The target is a YbjN domain-containing protein from Planctomycetota.

Target sequence: MTEEHERIQEWLLEKELKHEFDENREIFKLGFSGDHGDVRMAISVESDSVRIVTHPANKVPAAQRAAIAEAVARANYGMKVGCFELDLDDGELLFKVSHLTGGERVDDRVLEHLVFVGPAMCERYLPAFLSVIYGNEDVTLAVKAAEL

Starting minibinder sequence: QIVRQTSASDPALGVEVKMSYDVDERNLFVFVRRKGRLYLFQFQIDPDDLNSEFSKKTHGGLVVKADRDDPDILSATVTLGDKVVARLTLELN

This is the structural model for those sequences.
Amino acid sequence: MTEEHERIQEWLLEKELKHEFDENREIFKLGFSGDHGDVRMAISVESDSVRIVTHPANKVPAAQRAAIAEAVARANYGMKVGCFELDLDDGELLFKVSHLTGGERVDDRVLEHLVFVGPAMCERYLPAFLSVIYGNEDVTLAVKAAEL
Amino acid sequence: QIVRQTSASDPALGVEVKMSYDVDERNLFVFVRRKGRLYLFQFQIDPDDLNSEFSKKTHGGLVVKADRDDPDILSATVTLGDKVVARLTLELN
Repeated sequence: MTEEHERIQEWLLEKELKHEFDENREIFKLGFSGDHGDVRMAISVESDSVRIVTHPANKVPAAQRAAIAEAVARANYGMKVGCFELDLDDGELLFKVSHLTGGERVDDRVLEHLVFVGPAMCERYLPAFLSVIYGNEDVTLAVKAAEL
Repeated sequence: QIVRQTSASDPALGVEVKMSYDVDERNLFVFVRRKGRLYLFQFQIDPDDLNSEFSKKTHGGLVVKADRDDPDILSATVTLGDKVVARLTLELN
């Protein structure tokens, strides 16, 4: 556990964010509850970067992966920070943000943004993704509705 | 994936509702469209809990209540404020 891991843990405690630290992988595991579903988060701290992955519980069934690939592309276009990723082989959907630190300490305001952007984007776009999968919704209309 | 679906609407209030159940994942999805916005309600269904009652509230006064009083039927009621705007049922078998 490095000095930056200890600092991030102190930040998580200060923000009253429930978390576990996986000693073997040296990652923080969090969960967030949202109006549209729960998400899990992993925070990876490396010597020159911080990477945060947020993923909803839902997997994309094989029949809908092509449609969701388009939805992901539409949602990502113009996104300032981070992106959705879809594994076309198993249907895993996640939001990833990476921040290069160059060995510098991450500013607390930047860390706050990195931690919360994934849950926020999942909350915004899950209705679109799930309505395409389960609601027979047109991809373009679903994504546009999420962006209103 | 085996998915069961139904829908309802209230044209006077401009509300459209779709209800979908994923049999394999045991997830119930209720989609409510009103005034161009799409609201999603997810419920994990325990196949062994016949007295399950679930509710979720969103911005704007929408409430979805789902229940399974009958082992073969999932039902959902959508309300806006004090008014029921949709009632939907799905057969599980």

All structures and outcomes described here are computed predictions rather than measurements, and real binding may differ.

The first mutant combines the binder replacements F31L and L40F, and the predicted effect is strongly unfavorable for binding. In the starting design, binder Phe31 on strand 3 lies against Leu130, Ser131, Tyr134 and Gly135 of a target helix, while binder Leu40 on strand 4 rests on target His36, Pro127 and Leu130. The mutant cannot be placed reliably on the target, so its contacts are unknown. Moving aromatic bulk from one strand to the next may spoil the fit against the helix, but neither replacement can be blamed individually. The starting design remains the running best.

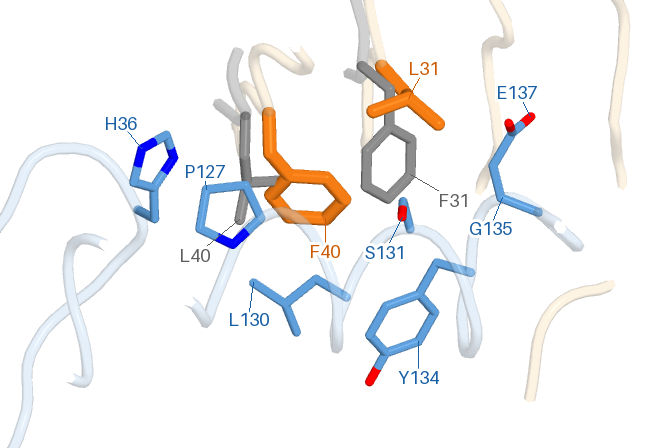
Binder replacements F31L and L40F, with old side chains in gray, new ones in orange, and target residues including His36, Pro127, Leu130 and Tyr134 in blue. Here and below, any dashes link polar atoms that lie close in one sampled model; only those that persist from model to model count as bonds in the text.

The mutant carrying F29W and R33K seems, in the prediction, to bind the target far less strongly than the running best. Binder Phe29 originally covers target Leu130 and Tyr134, and binder Arg33 forms a salt bridge with target Glu137. No dependable bound arrangement emerges for the mutant. Tryptophan may be too large for the site, or lysine, although still positive, may lack the reach and hydrogen-bonding geometry of arginine. Both replacements are dropped.

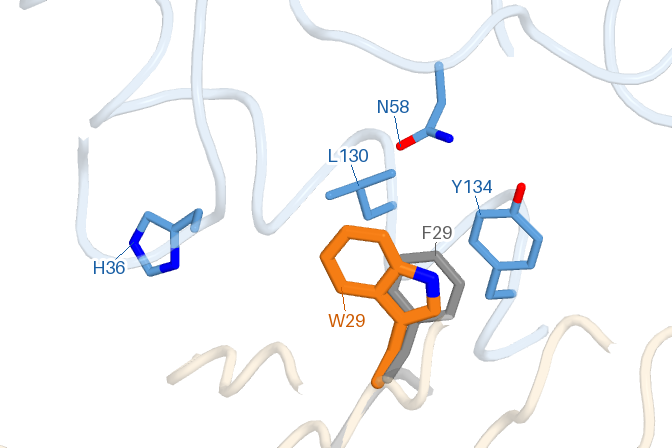
Binder replacement F29W beside target His36, Asn58, Leu130 and Tyr134.

As a result of K18S and L40F, predicted affinity decreases sharply. Binder Lys18 on strand 2 touches target Gly135 and hydrogen bonds to its backbone, which serine is probably too short to reach. At binder position 40, a rigid ring replaces the leucine lying against target His36, Pro127 and Leu130. The modelled complex is too uncertain to show new contacts. Both mutants containing L40F fare badly, which casts suspicion on it without isolating it, and the running best is unchanged.

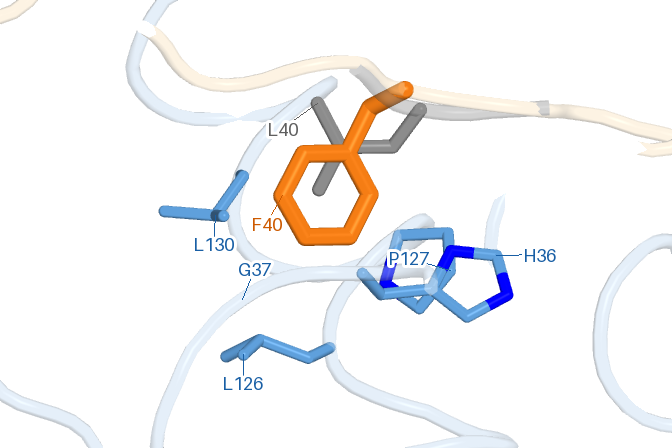
Binder replacement L40F among target His36, Gly37, Leu126, Pro127 and Leu130.

The computed consequence of S20A is strengthened binding. Binder Ser20 on strand 2 sits against target Tyr134 and hydrogen bonds to its backbone. Alanine gives up that bond but keeps the packing, and elsewhere binder His59 comes into contact with target Asp35. A hydroxyl must shed water to enter an interface, and its hydrogen bond here may not repay that cost, so a small nonpolar side chain could suit the tyrosine better. S20A is carried forward.

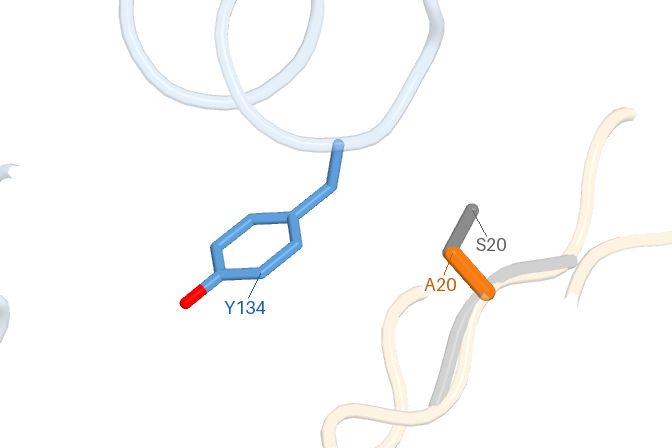
Binder replacement S20A next to target Tyr134.

After F29I and F31L, the modelled interface is plausibly more stable than that of the running best. Both strand 3 positions keep their partners: binder Ile29 meets target Leu130 and Tyr134, and binder Leu31 meets target Leu130, Ser131 and Tyr134. Binder Gln42 gains contact with target Leu130, while a hydrogen bond from binder Gln5 to target Asn136 and a salt bridge from binder Lys18 to target Glu137 disappear. The aliphatic pair may let the sheet settle more comfortably on the helix, though the credit cannot be divided. F31L also appears in the first mutant, so its outcome evidently depends on the accompanying residues. Both replacements join S20A in the running best.

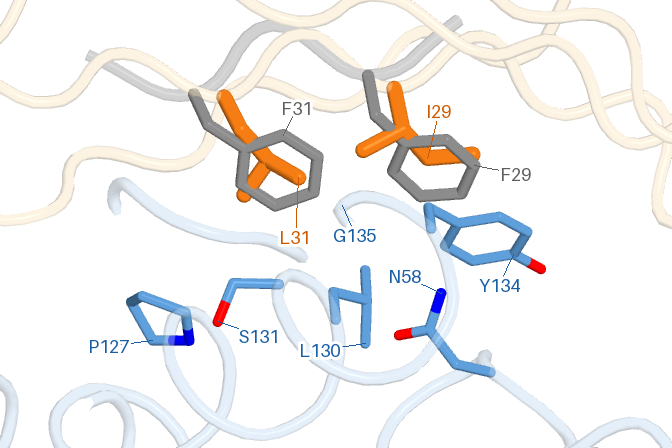
Binder replacements F29I and F31L with target residues including Leu130, Ser131 and Tyr134.

Prediction places the mutant with E25S and Q42R far below the running best. Binder Glu25, in a loop, only grazes target Ala57, Lys59 and Tyr134, and serine makes no lasting contact. Binder Gln42 on strand 4 hydrogen bonds to target Asn58 and the His36 backbone while leaning on Leu130. Arginine keeps the latter two interactions but loses the bond to target Asn58. New contacts elsewhere, from binder Leu38, Leu40 and His59 to target Ala142, His36 and Asp35 respectively, do not compensate. This mutant alone cannot show which replacement is responsible, and neither is kept.

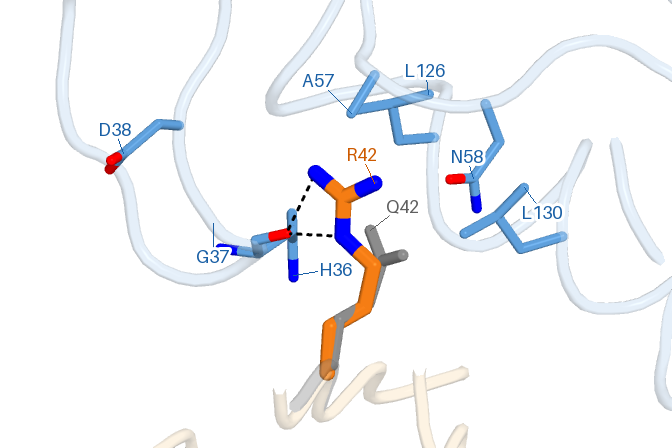
Binder replacement Q42R with target residues including His36, Asp38, Asn58 and Leu130.

For R33A together with L40I, the expected effect on binding is highly unfavorable. Alanine at binder position 33 removes the salt bridge to target Glu137. Isoleucine at position 40 still touches target Pro127 and Leu130 but no longer reaches His36 or Leu126, perhaps because it branches closer to the backbone than leucine. Binder Leu31 also parts from target Leu130, and binder His59 from target His36, although binder Gln1 gains a hydrogen bond to the backbone of target Ala62. Either the lost charge pair or the thinner packing could account for the decline, and the mutant is discarded.

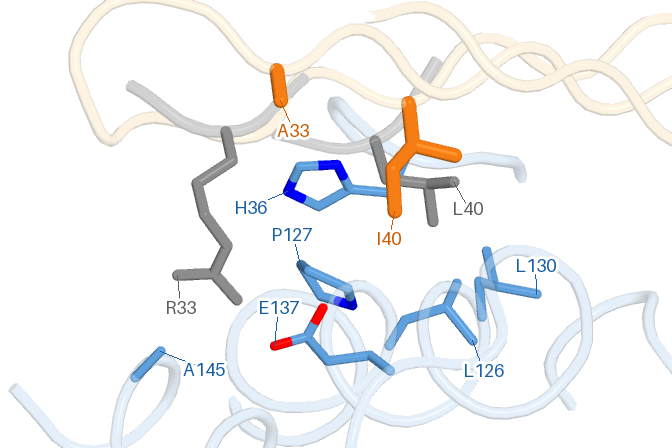
Binder replacements R33A and L40I with target residues including His36, Leu126, Pro127, Leu130 and Glu137.

It seems from the model that the Q42E mutant binds much less strongly than the running best. Its position on the target is too uncertain for contacts to be assigned. Glutamate has nearly the shape of glutamine, but it is negatively charged and cannot donate hydrogen bonds. The likely inference is that the links to target Asn58 and the His36 backbone rely on a donor, and that a charge is costly beside the nonpolar target Leu130. The binder retains Gln42.

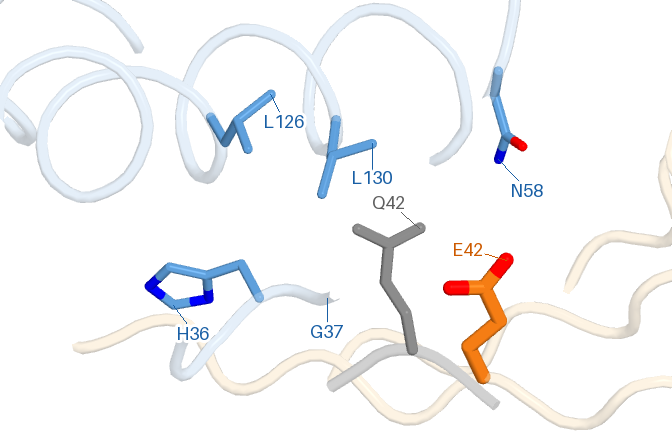
Binder replacement Q42E near target His36, Gly37, Asn58, Leu126 and Leu130.

As a result of R33E, computed affinity falls steeply. The salt bridge between binder Arg33 and target Glu137 is gone, and the new glutamate finds no stable partner on the target. Reversing the charge probably turns an attraction into a repulsion. Because this replacement is made alone, it shows that position 33 matters in its own right, which the earlier paired mutants could only suggest. Arginine stays.

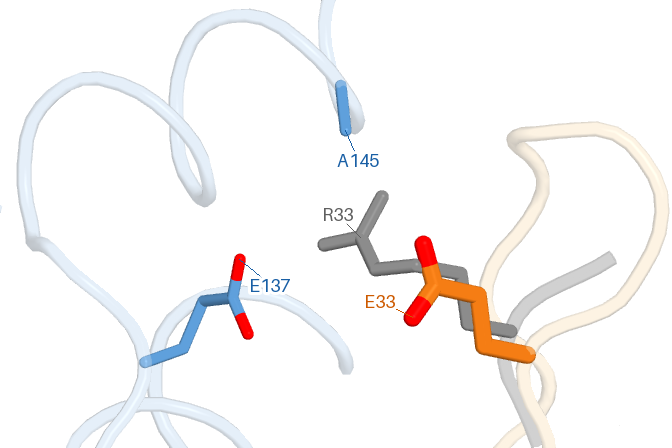
Binder replacement R33E with target Glu137 and Ala145.

The predicted consequence of L31E is greatly weakened binding. Binder Leu31 lies against target Leu130, Ser131 and Tyr134. Glutamate exchanges this packing for a hydrogen bond to target Ser131 and brings its negative charge close to target Glu137. Binder Leu40 also loses touch with target His36 and Leu126. The hydrogen bond appears to be poor compensation for lost nonpolar contact and like-charge repulsion, and the replacement is not adopted.

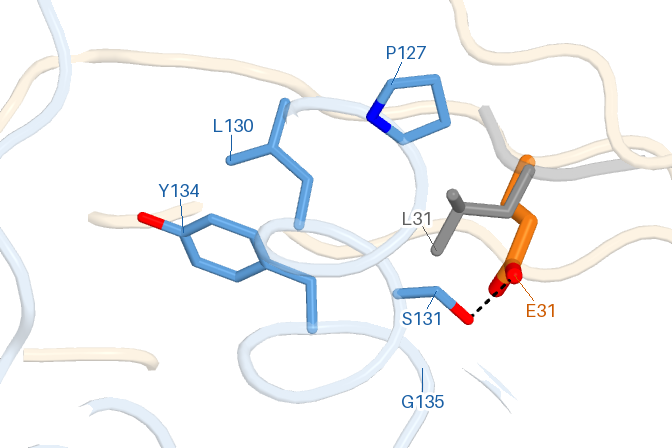
Binder replacement L31E facing target Pro127, Leu130, Ser131, Tyr134 and Gly135.

The modelled interface after I29Y is plausibly about as stable as before. Like isoleucine, tyrosine at binder position 29 covers target Leu130 and Tyr134, and it adds a hydrogen bond to target Asn58. Binder Leu38 gains contact with target Ala142, while binder Gln42 loses contact with target Leu130. These changes may roughly cancel, and they indicate that the site can accommodate a single aromatic ring as well as an aliphatic chain. With no clear gain, the running best keeps Ile29.

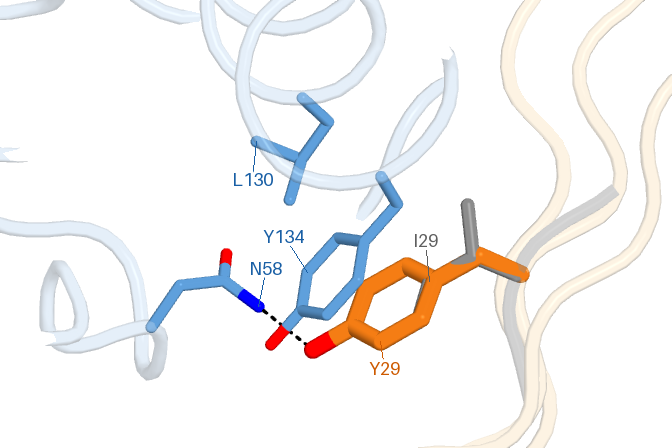
Binder replacement I29Y beside target Asn58, Leu130 and Tyr134.

Modelling M19Q against the target puts it far below the running best. Neither methionine nor glutamine at this position on binder strand 2 makes a persistent contact with the target, and the only change seen is that binder Val3 leaves target Tyr134. The contacts do not readily explain so large a drop. Since side chains alternate sides along a strand, and binder residues 18 and 20 face the target, Met19 may point inward and support the binder's own fold. Methionine is retained.

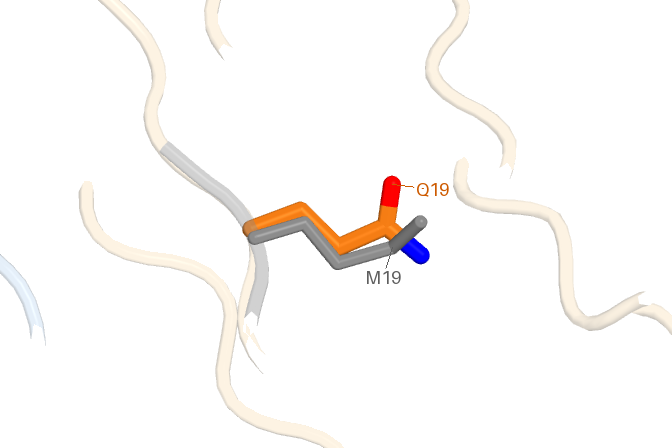
Binder replacement M19Q, with no target residue near enough to be drawn.

For Q42R on its own, the computed effect is strongly unfavorable for binding. Arginine preserves the hydrogen bonds to target Asn58 and the His36 backbone, still touches Leu130, and adds packing against His36. In addition, binder Glu25 meets target Asn58, and the backbone of binder Leu40 bonds to target His36. The contacts therefore do not account for the loss. One possibility, consistent with Q42E, is that this site accepts a neutral amide more readily than either charge. Q42R could thus be enough to explain the earlier result with E25S, and it is again left out.

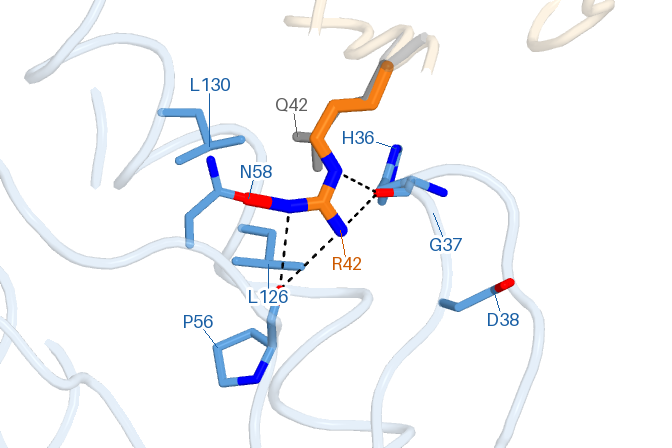
Binder replacement Q42R among target residues including His36, Asp38, Pro56, Asn58 and Leu130.

The E25Q mutant appears, by prediction, to bind the target more strongly than the running best. Where binder Glu25 only brushes the target, glutamine rests against target Lys59 and hydrogen bonds to its backbone. Binder Leu31 meanwhile loses contact with target Leu130. Glutamate might look like the natural partner for a lysine, but the bond here involves the main chain, and an amide can donate a hydrogen bond to a backbone carbonyl where a carboxylate cannot. This probably anchors the binder loop, and E25Q is carried forward.

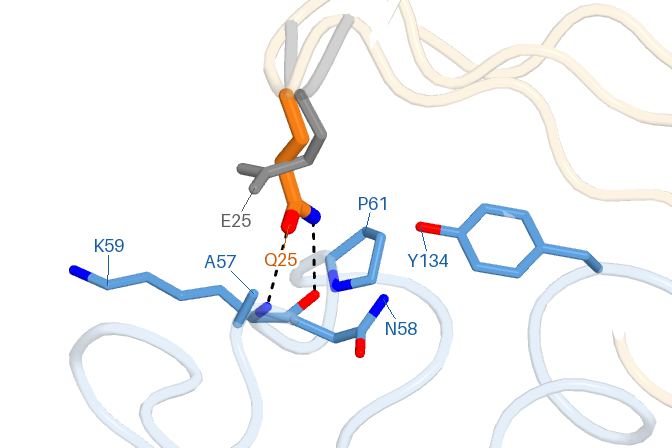
Binder replacement E25Q near target Ala57, Asn58, Lys59, Pro61 and Tyr134.

As a result of K18R, expected affinity decreases. Arginine at binder position 18 touches target Gly135 and hydrogen bonds to its backbone just as lysine does, so the contacts offer no explanation. The bulkier charged group may simply be harder to accommodate while adding no new interaction. The binder keeps Lys18.

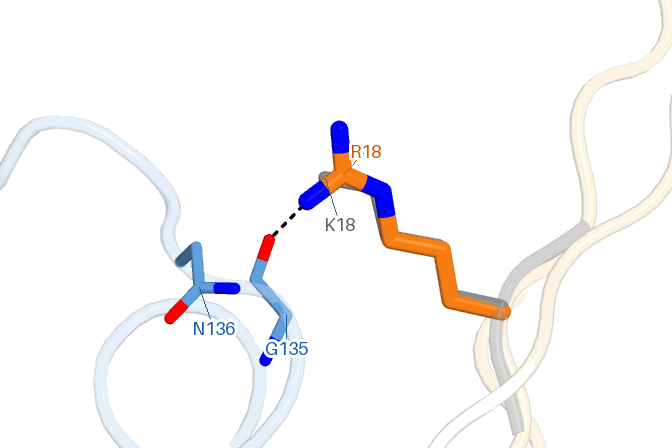
Binder replacement K18R next to target Gly135 and Asn136.

The best design overall carries S20A, E25Q, F29I and F31L. It is predicted to bind far better than the starting design, and its interface is modelled with confidence.

Final sequence: QIVRQTSASDPALGVEVKMAYDVDQRNLIVLVRRKGRLYLFQFQIDPDDLNSEFSKKTHGGLVVKADRDDPDILSATVTLGDKVVARLTLELN

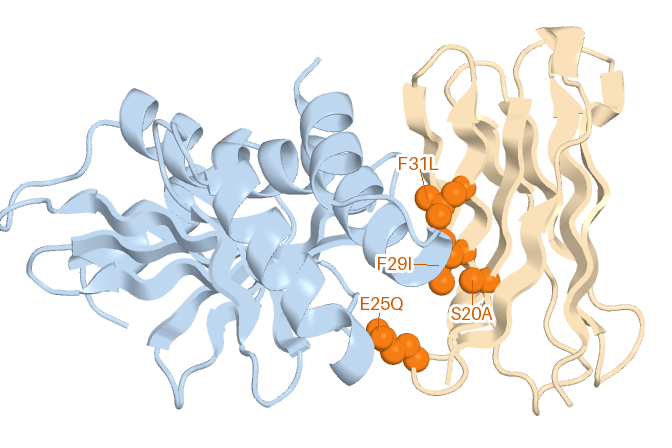
The whole final complex, with the target in pale blue, the binder in pale orange and the side chains that differ from the start as orange spheres.

Taken together, the predictions favor a binder sheet that lays small and medium nonpolar side chains along the target helix from Leu126 to Gly135. Target Tyr134 is central, receiving packing from binder Ile2, Ala20 and Ile29 and a hydrogen bond from binder Asp22. Alanine is preferred to serine at binder position 20, and Ile29 with Leu31 is preferred to a pair of phenylalanines, although tyrosine serves about equally at 29. Leucine at binder position 40 spans target His36, Leu126, Pro127 and Leu130.

Around this patch, the predictions favor specific polar partners. Binder Arg33 pairs with target Glu137, Lys18 bonds to the backbone of target Gly135, and neutral glutamines at binder positions 25 and 42 engage the target loops at Lys59, Asn58 and His36. Binder Arg4 and His59 add bonds to the target backbone, though their importance is untested. The changes to avoid are a negative charge at binder position 31 or 33, either charge at 42, arginine at 18 and glutamine in place of Met19. Tryptophan at 29 and phenylalanine or isoleucine at 40 are also suspect, although they appear only alongside other replacements. On this target, the predictions reward a side chain whose size and charge suit its surroundings more reliably than one that merely adds contacts.